The target is an acid sugar phosphatase, or one domain of it: MKDYRLFLIDLDGTIYRGKDTIESGVRFVKRLDEAGLDYLFLTNNTTRTPQMVADKLAGHGVKTDVSKIYTPSMATASYILEKEAKRPIGVYIIGQIGLWKEILDRPEFYYDEENPDYVIVGMDTDLTYHKLMVATRCIHRGAVFIGTNSDQNLPVGKELRPGNGSICAALEVASGQKPLFIGKPEAIIVNRALDLAGVKAEEALIVGDNYPTDIMAGINSGVDTLLTLTGVTQKADLAGLTPPTYLVNDLDEFSL

The starting design is a 64-residue minibinder: DEERRRRRRRRLLKTLRSLRKYYFQQKERARTSGDDDDDDDDFPEENLEYMFELFLKVLKRLLE

Modelled complex:
Amino acid sequence: MKDYRLFLIDLDGTIYRGKDTIESGVRFVKRLDEAGLDYLFLTNNTTRTPQMVADKLAGHGVKTDVSKIYTPSMATASYILEKEAKRPIGVYIIGQIGLWKEILDRPEFYYDEENPDYVIVGMDTDLTYHKLMVATRCIHRGAVFIGTNSDQNLPVGKELRPGNGSICAALEVASGQKPLFIGKPEAIIVNRALDLAGVKAEEALIVGDNYPTDIMAGINSGVDTLLTLTGVTQKADLAGLTPPTYLVNDLDEFSL
Amino acid sequence: DEERRRRRRRRLLKTLRSLRKYYFQQKERARTSGDDDDDDDDFPEENLEYMFELFLKVLKRLLE
């Protein structure tokens, strides 16, 4: 293994799958702790607050805290605060508590349904025509269109429900404006995580189970990748693709 | 200066109204939730707690 200073570790399909624990993923985190190696959990989820993510991880046997959790909601706030000089910043939000709290806990932001500077769109299971109408109107009035992630589906048990990418697609059609996506596979979330950790891209390793999101996030940001076959991507899916830096059947096979 | 305070107050009141609306939508969802054992993202009581915390934080800014 190359000497890495930071591990960016996915959750679904890597540490757990729903209510089920992926024990090799849990053991991998324990090995990082024992070796004194730094890591962040890097998820595309915006429905949970960081504390809720930490609590879910604790339920699977991973003792952690909010300082190890990095979400597209955090990356969105960080991105806007860096790029936007105007204060205060008006926002309209489609999304759940993880997004609302992360943005509006910050005093730089205020909610505006009429003329916001940004429309921020994350997964919202109570989506309505009204919310789509307000978002479309705000984008037509000049608001910057941000999607927290482009995931096509939200897996719930054995069912695939529409993901945030579907919500953003509806708004793209209605508004005529493409969203700026923040989460994996975009480099933005990786770069914001690296900046937070004070680590260069060549010093980090992305660890995940999903080639289109986790591995492509590494490719897009110049970060090495470790694909574990414990989740969504199967070995046959890799045909014709740029190989990950490392490929394992489960994380017990990866030596630190 | 007085106009700046009025604009700030209006923005905070807009934020509070929207948070209140979202809170009651989540409260109604919690009252009418069926048994959906497969939905890992369905935690309505915890959502209400975090929404209330956020509301109080924004309210504190209005009172300053």

The site includes a helical stretch of the target bearing Ile97, Trp100, Leu104 and Asp105, along with Tyr110, Tyr111 and a patch around Arg48 and Met52. The binder meets it with two helices and the acidic loop between them. All structures and outcomes here are computed, not measured. Each step makes swaps in the working design, the best binder so far.

## Step 1: Positions 43 and 54

The swaps are p.Phe43Trp and p.Leu54Phe. Loop residue Phe43 rests on target Met52, while Leu54, in the second helix, sits against target Trp100, Lys101, Leu104 and Asp105.

Predicted binding is far weaker, and the swaps are dropped. The binder cannot be placed reliably, so its new contacts are unknown. Either larger ring may crowd the interface.

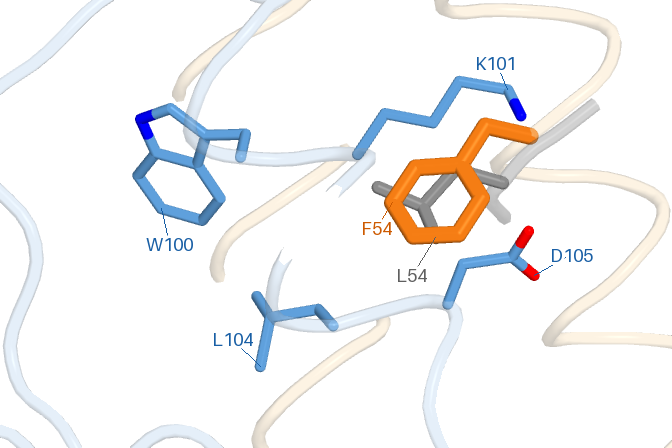
The p.Leu54Phe swap beside target Trp100, Lys101, Leu104 and Asp105, with the old side chain gray, the new one orange and target residues blue. Throughout, dashed lines are the polar contacts of just the one model drawn; the discussion ignores those that don't recur across predictions.

## Step 2: Positions 46 and 61

Next come p.Glu46Val and p.Arg61Tyr in the second helix. Glu46 touches target Met52, close to the like-charged Asp55. Arg61 hydrogen-bonds to the target backbone at Leu104 and Asp105 and lies against Pro107.

The pair is predicted to be strongly deleterious and is discarded. Val46 has no stable partner, and Tyr61 keeps the Asp105 bond but not the Leu104 one. Binder Asp36 and Lys57 also lose salt bridges. Arginine, with several hydrogen-bond donors, may suit these backbone oxygens better.

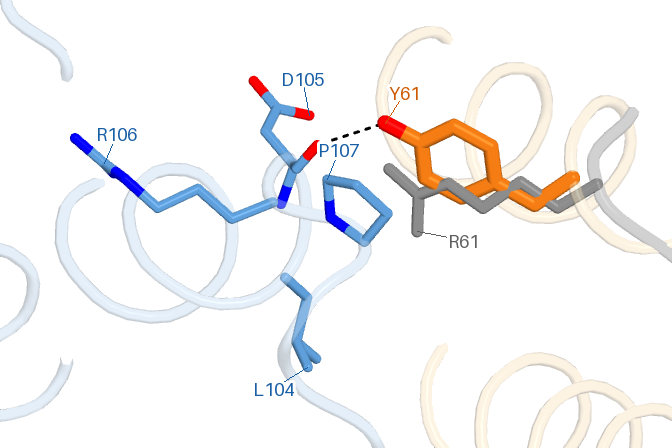
The p.Arg61Tyr swap with target Leu104, Asp105, Arg106 and Pro107.

## Step 3: Positions 18 and 22

This step makes p.Ser18Met and p.Tyr22Met in the first helix. Ser18 touches target Trp100 and Tyr111. Tyr22 lies against target Gln96 and Trp100 and hydrogen-bonds to the Ile97 backbone.

Predicted affinity is essentially unchanged, so the working design stays. Met18 keeps both of serine's partners, while Met22 keeps only Trp100. Tyrosine's hydrogen bond appears dispensable.

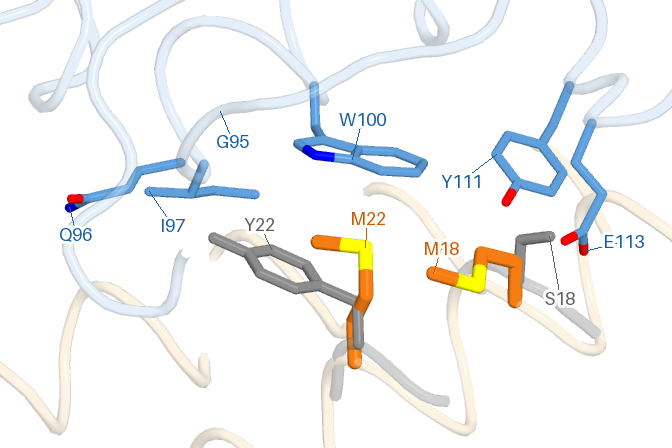
The p.Tyr22Met and p.Ser18Met swaps near target Gln96, Ile97, Trp100 and Tyr111.

## Step 4: Positions 38 and 54

Here p.Asp38Ser changes a loop residue touching target Gly157, and p.Leu54His replaces the leucine beside target Trp100 and Leu104.

The variant is predicted to bind much worse and is set aside. The binder shifts, Ser38 finds no lasting contact, and His54 reaches only Leu104. Binder Thr15 also leaves target Leu104 and Tyr111. A polar ring plausibly fits poorly where leucine was, though the loop swap may contribute.

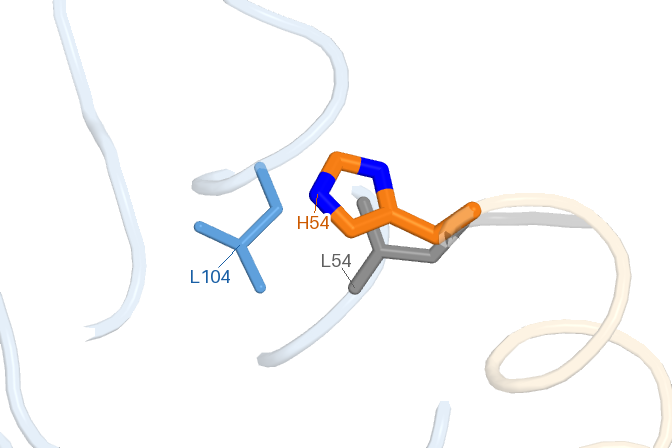
The p.Leu54His swap by target Leu104, with the old binder overlaid on the new pose.

## Step 5: Positions 29 and 36

The swaps are p.Arg29Ala and p.Asp36Lys. Arg29, in the first helix, hydrogen-bonds to target Thr125, and loop residue Asp36 forms a salt bridge with target Arg161.

The change is predicted to be neutral and is not kept. Ala29 only grazes target Asp126, and Lys36 has no consistent partner. Both original polar links seem to add little, perhaps because water competes for them.

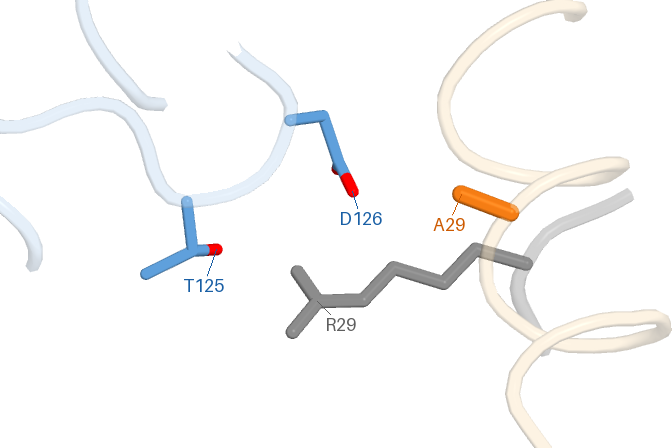
The p.Arg29Ala swap with target Thr125 and Asp126.

## Step 6: Positions 18 and 22

Now p.Ser18Gly removes the side chain facing target Trp100 and Tyr111, and p.Tyr22Phe removes the hydroxyl from the residue bonded to the target's Ile97 backbone.

Predicted binding is stronger, and this becomes the working design. Gly18 makes only faint contact, while Phe22 lies against Gln96, Ile97 and Trp100. Binder Lys14 gains a salt bridge to target Asp112 and binder Gln25 bonds to the target's Asp126 backbone, although Asp36 loses its bridge. Less bulk may let the helix settle more snugly, but neither swap can be credited alone.

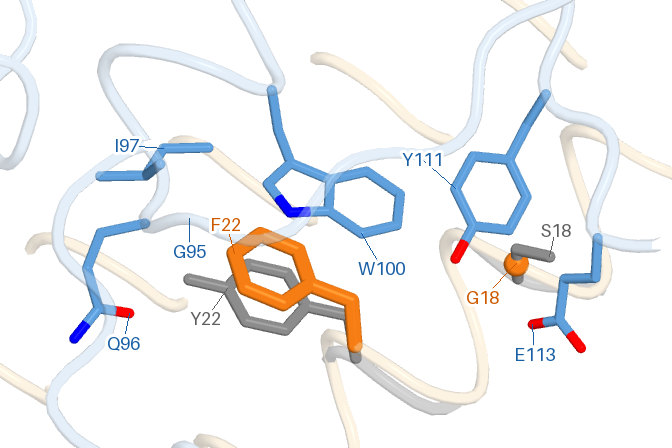
The p.Tyr22Phe and p.Ser18Gly swaps near target Gln96, Ile97, Trp100 and Tyr111.

## Step 7: Positions 11 and 43

This step pairs p.Arg11Val with p.Phe43Tyr. Arg11, in the first helix, rests on target Pro88 and Tyr110. Phe43 now has no stable target contact.

The variant is about level by the score and is not adopted. Val11 keeps both of arginine's partners, and Tyr43 reaches target Met52. Position 11 seems to supply packing rather than charge.

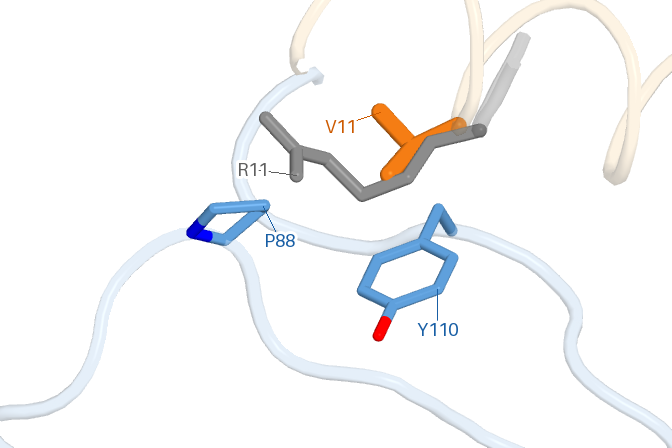
The p.Arg11Val swap with target Pro88 and Tyr110.

## Step 8: Positions 41 and 54

The swaps are p.Asp41Glu and p.Leu54Arg. Loop residue Asp41 forms a salt bridge with target Arg48, and Leu54 still sits by target Trp100 and Leu104.

Predicted affinity is far lower, so both are dropped. Glu41 loses the bridge. Arg54 pairs with target Asp105 and bonds to the Leu104 backbone but leaves Trp100, and binder Thr15 loses its packing again. All three replacements for Leu54 accompany large losses, suggesting that its size and nonpolar character matter, though none is tested alone.

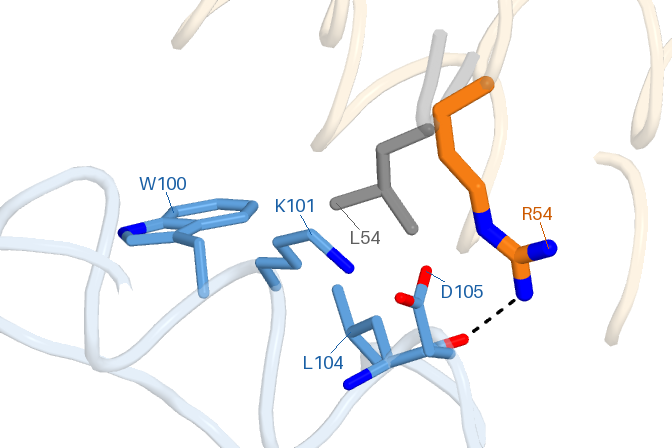
The p.Leu54Arg swap with target Trp100, Lys101, Leu104 and Asp105.

## Step 9: Positions 43 and 51

Here p.Phe43Tyr joins p.Met51Ala. Phe43 lacks a steady partner, and Met51, in the second helix, leans on target Ile97.

The pair is predicted to be beneficial and is carried forward. Tyr43 meets target Met52, while Ala51 just brushes Ile97. Binder Leu19 gains contact with target Leu104, and binder Asp39 with target Val156. Since Tyr43 brought no gain alongside Val11, trimming position 51 may be what helps, but no variant isolates it.

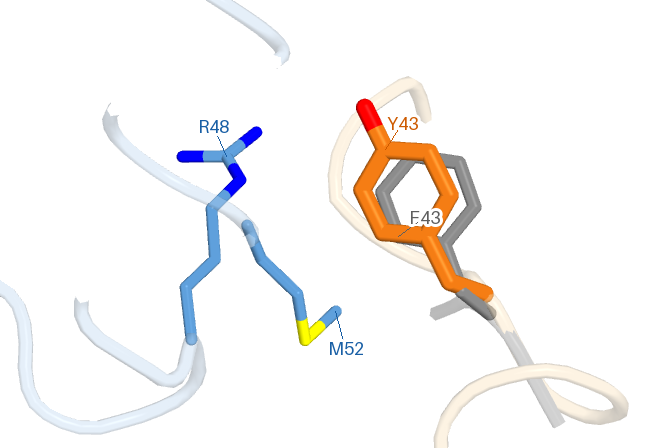
The p.Phe43Tyr swap with target Arg48 and Met52.

## Step 10: Positions 11 and 29

Next are p.Arg11His and p.Arg29Lys. Arg11 touches target Pro88 and Tyr110. Arg29 bonds to target Thr125 and now also forms a salt bridge with Asp126.

Predicted binding hardly moves, and both arginines stay. His11 preserves the packing, and Lys29 keeps the hydrogen bond without the bridge. Both positions again look tolerant.

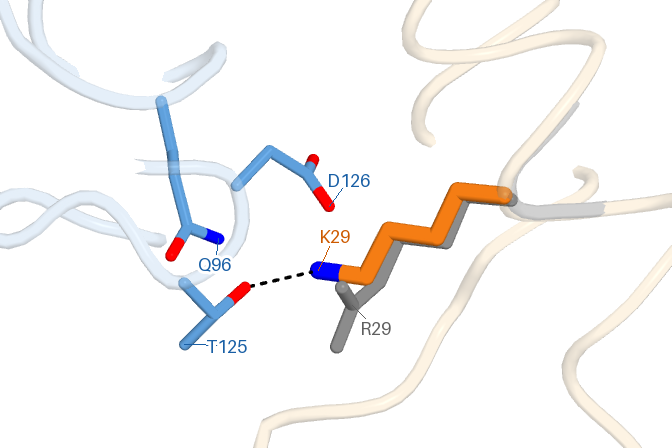
The p.Arg29Lys swap with target Gln96, Thr125 and Asp126.

## Step 11: Positions 47 and 57

The second helix receives p.Asn47Ser and p.Lys57Thr. Asn47 touches target Ile97, and Lys57 forms a salt bridge with target Asp105.

The predicted effect is neutral, leaving the working design as it is. Ser47 still meets Ile97, but Thr57 scarcely reaches Asp105, so that bridge appears expendable.

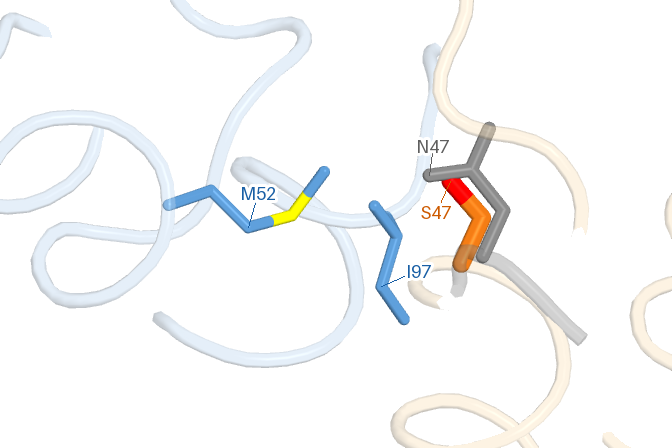
The p.Asn47Ser swap with target Met52 and Ile97.

## Step 12: Positions 15 and 51

The swaps are p.Thr15Asp and p.Ala51Val. Thr15, in the first helix, nestles against target Leu104 and Tyr111 and bonds to the Tyr111 backbone. Ala51 lightly touches target Ile97.

The variant is far inferior by the score and is discarded. Asp15 keeps the hydrogen bond but trades its packing partners for target Tyr110, while Val51 presses on Ile97. A charge beside nonpolar side chains is probably costly, and branched valine may also crowd its site.

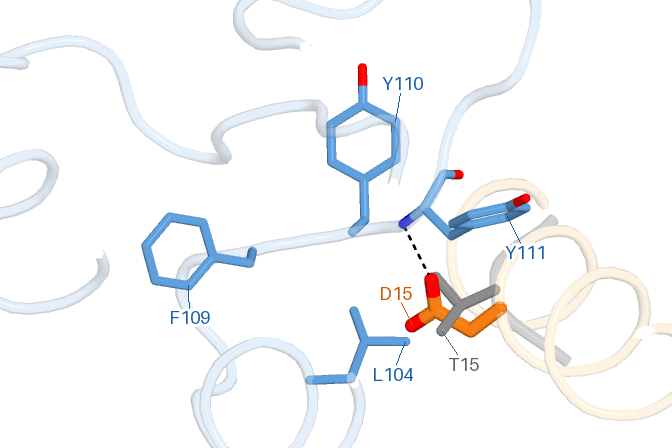
The p.Thr15Asp swap with target Leu104, Phe109, Tyr110 and Tyr111.

## Step 13: Positions 29 and 46

This step combines p.Arg29Lys with p.Glu46Lys. Arg29 engages target Thr125 and Asp126, and Glu46 touches target Met52 near Asp55.

Predicted affinity is much the same, and neither swap is kept. Lys29 holds both partners, while Lys46 only skims Met52. Removing the like-charge pairing brings no evident reward.

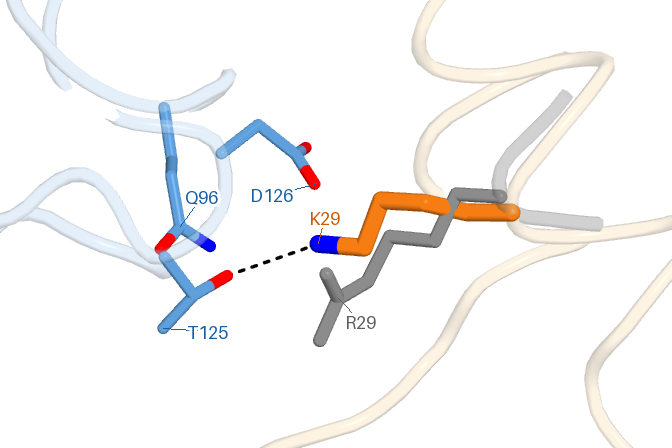
The p.Arg29Lys swap beside target Gln96, Thr125 and Asp126.

## Step 14: Positions 21 and 51

Now come p.Lys21Asn and p.Ala51Asp. Lys21, in the first helix, forms a salt bridge with target Glu113, and Ala51 sits by target Ile97.

Predicted binding is much weaker, so the working design stands. Neither new residue holds a target contact, the binder shifts, and its loop residues Asp39 and Asp40 lose interactions. A carboxylate beside isoleucine is a plausible cause, as is the lost bridge.

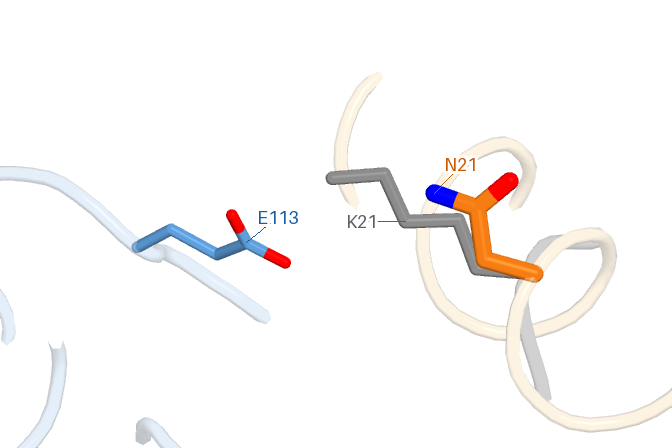
The p.Lys21Asn swap with target Glu113.

## Step 15: Positions 46 and 47

Here p.Glu46Lys is paired with p.Asn47Ser. Glu46 lies by target Met52 and Asp55, and Asn47 by target Ile97.

The variant is predicted to bind about equally well and is not adopted. Lys46 forms a salt bridge with Asp55, and Ser47 keeps its contact. However, the binder's loop loses links to target Arg48 and Arg161, which may offset the new bridge.

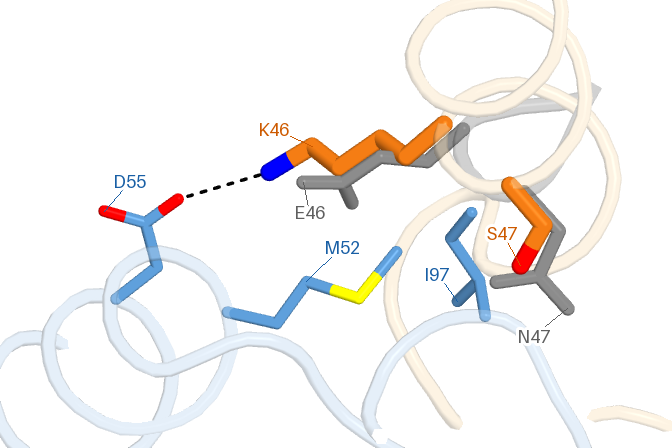
The p.Glu46Lys and p.Asn47Ser swaps with target Met52, Asp55 and Ile97.

## What this target wants

The best design comes from step 9 and carries p.Ser18Gly, p.Tyr22Phe, p.Phe43Tyr and p.Met51Ala. It is predicted to bind far better than the start, with a confidently modelled interface.

Its sequence is: DEERRRRRRRRLLKTLRGLRKFYFQQKERARTSGDDDDDDDDYPEENLEYAFELFLKVLKRLLE

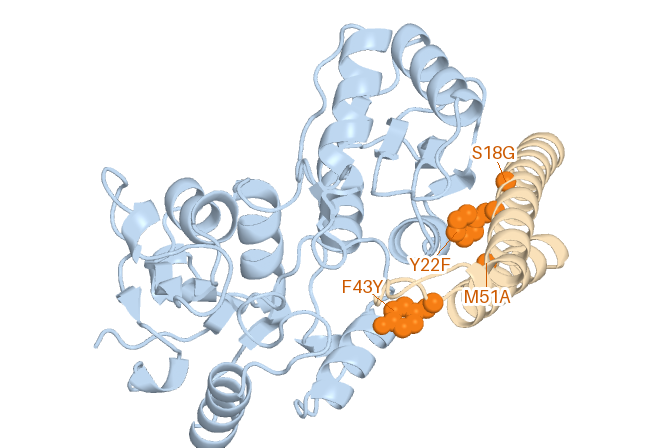
The final complex, with the target pale blue, the binder pale orange and side chains that differ from the start shown as orange spheres.

The predictions favor a compact, largely nonpolar core over target Ile97, Trp100, Leu104 and Tyr111. On the binder, that means leucine at 54, uncharged threonine at 15 and phenylalanine at 22, supported by the unvaried Leu19 and Tyr50. Small residues at 18 and 51 and tyrosine at 43, facing target Met52, belong to the favored combinations.

Around that core, the predictions support keeping binder Arg61 against the target backbone, Lys21 by target Glu113 and Asp41 by target Arg48, though the evidence comes only from paired swaps. Binder positions 11, 29, 36, 47 and 57 appear tolerant, and position 46 accepts either charge. Avoid rings or charge at 54, acidic residues at 15 and 51, and trading core packing for a new salt bridge.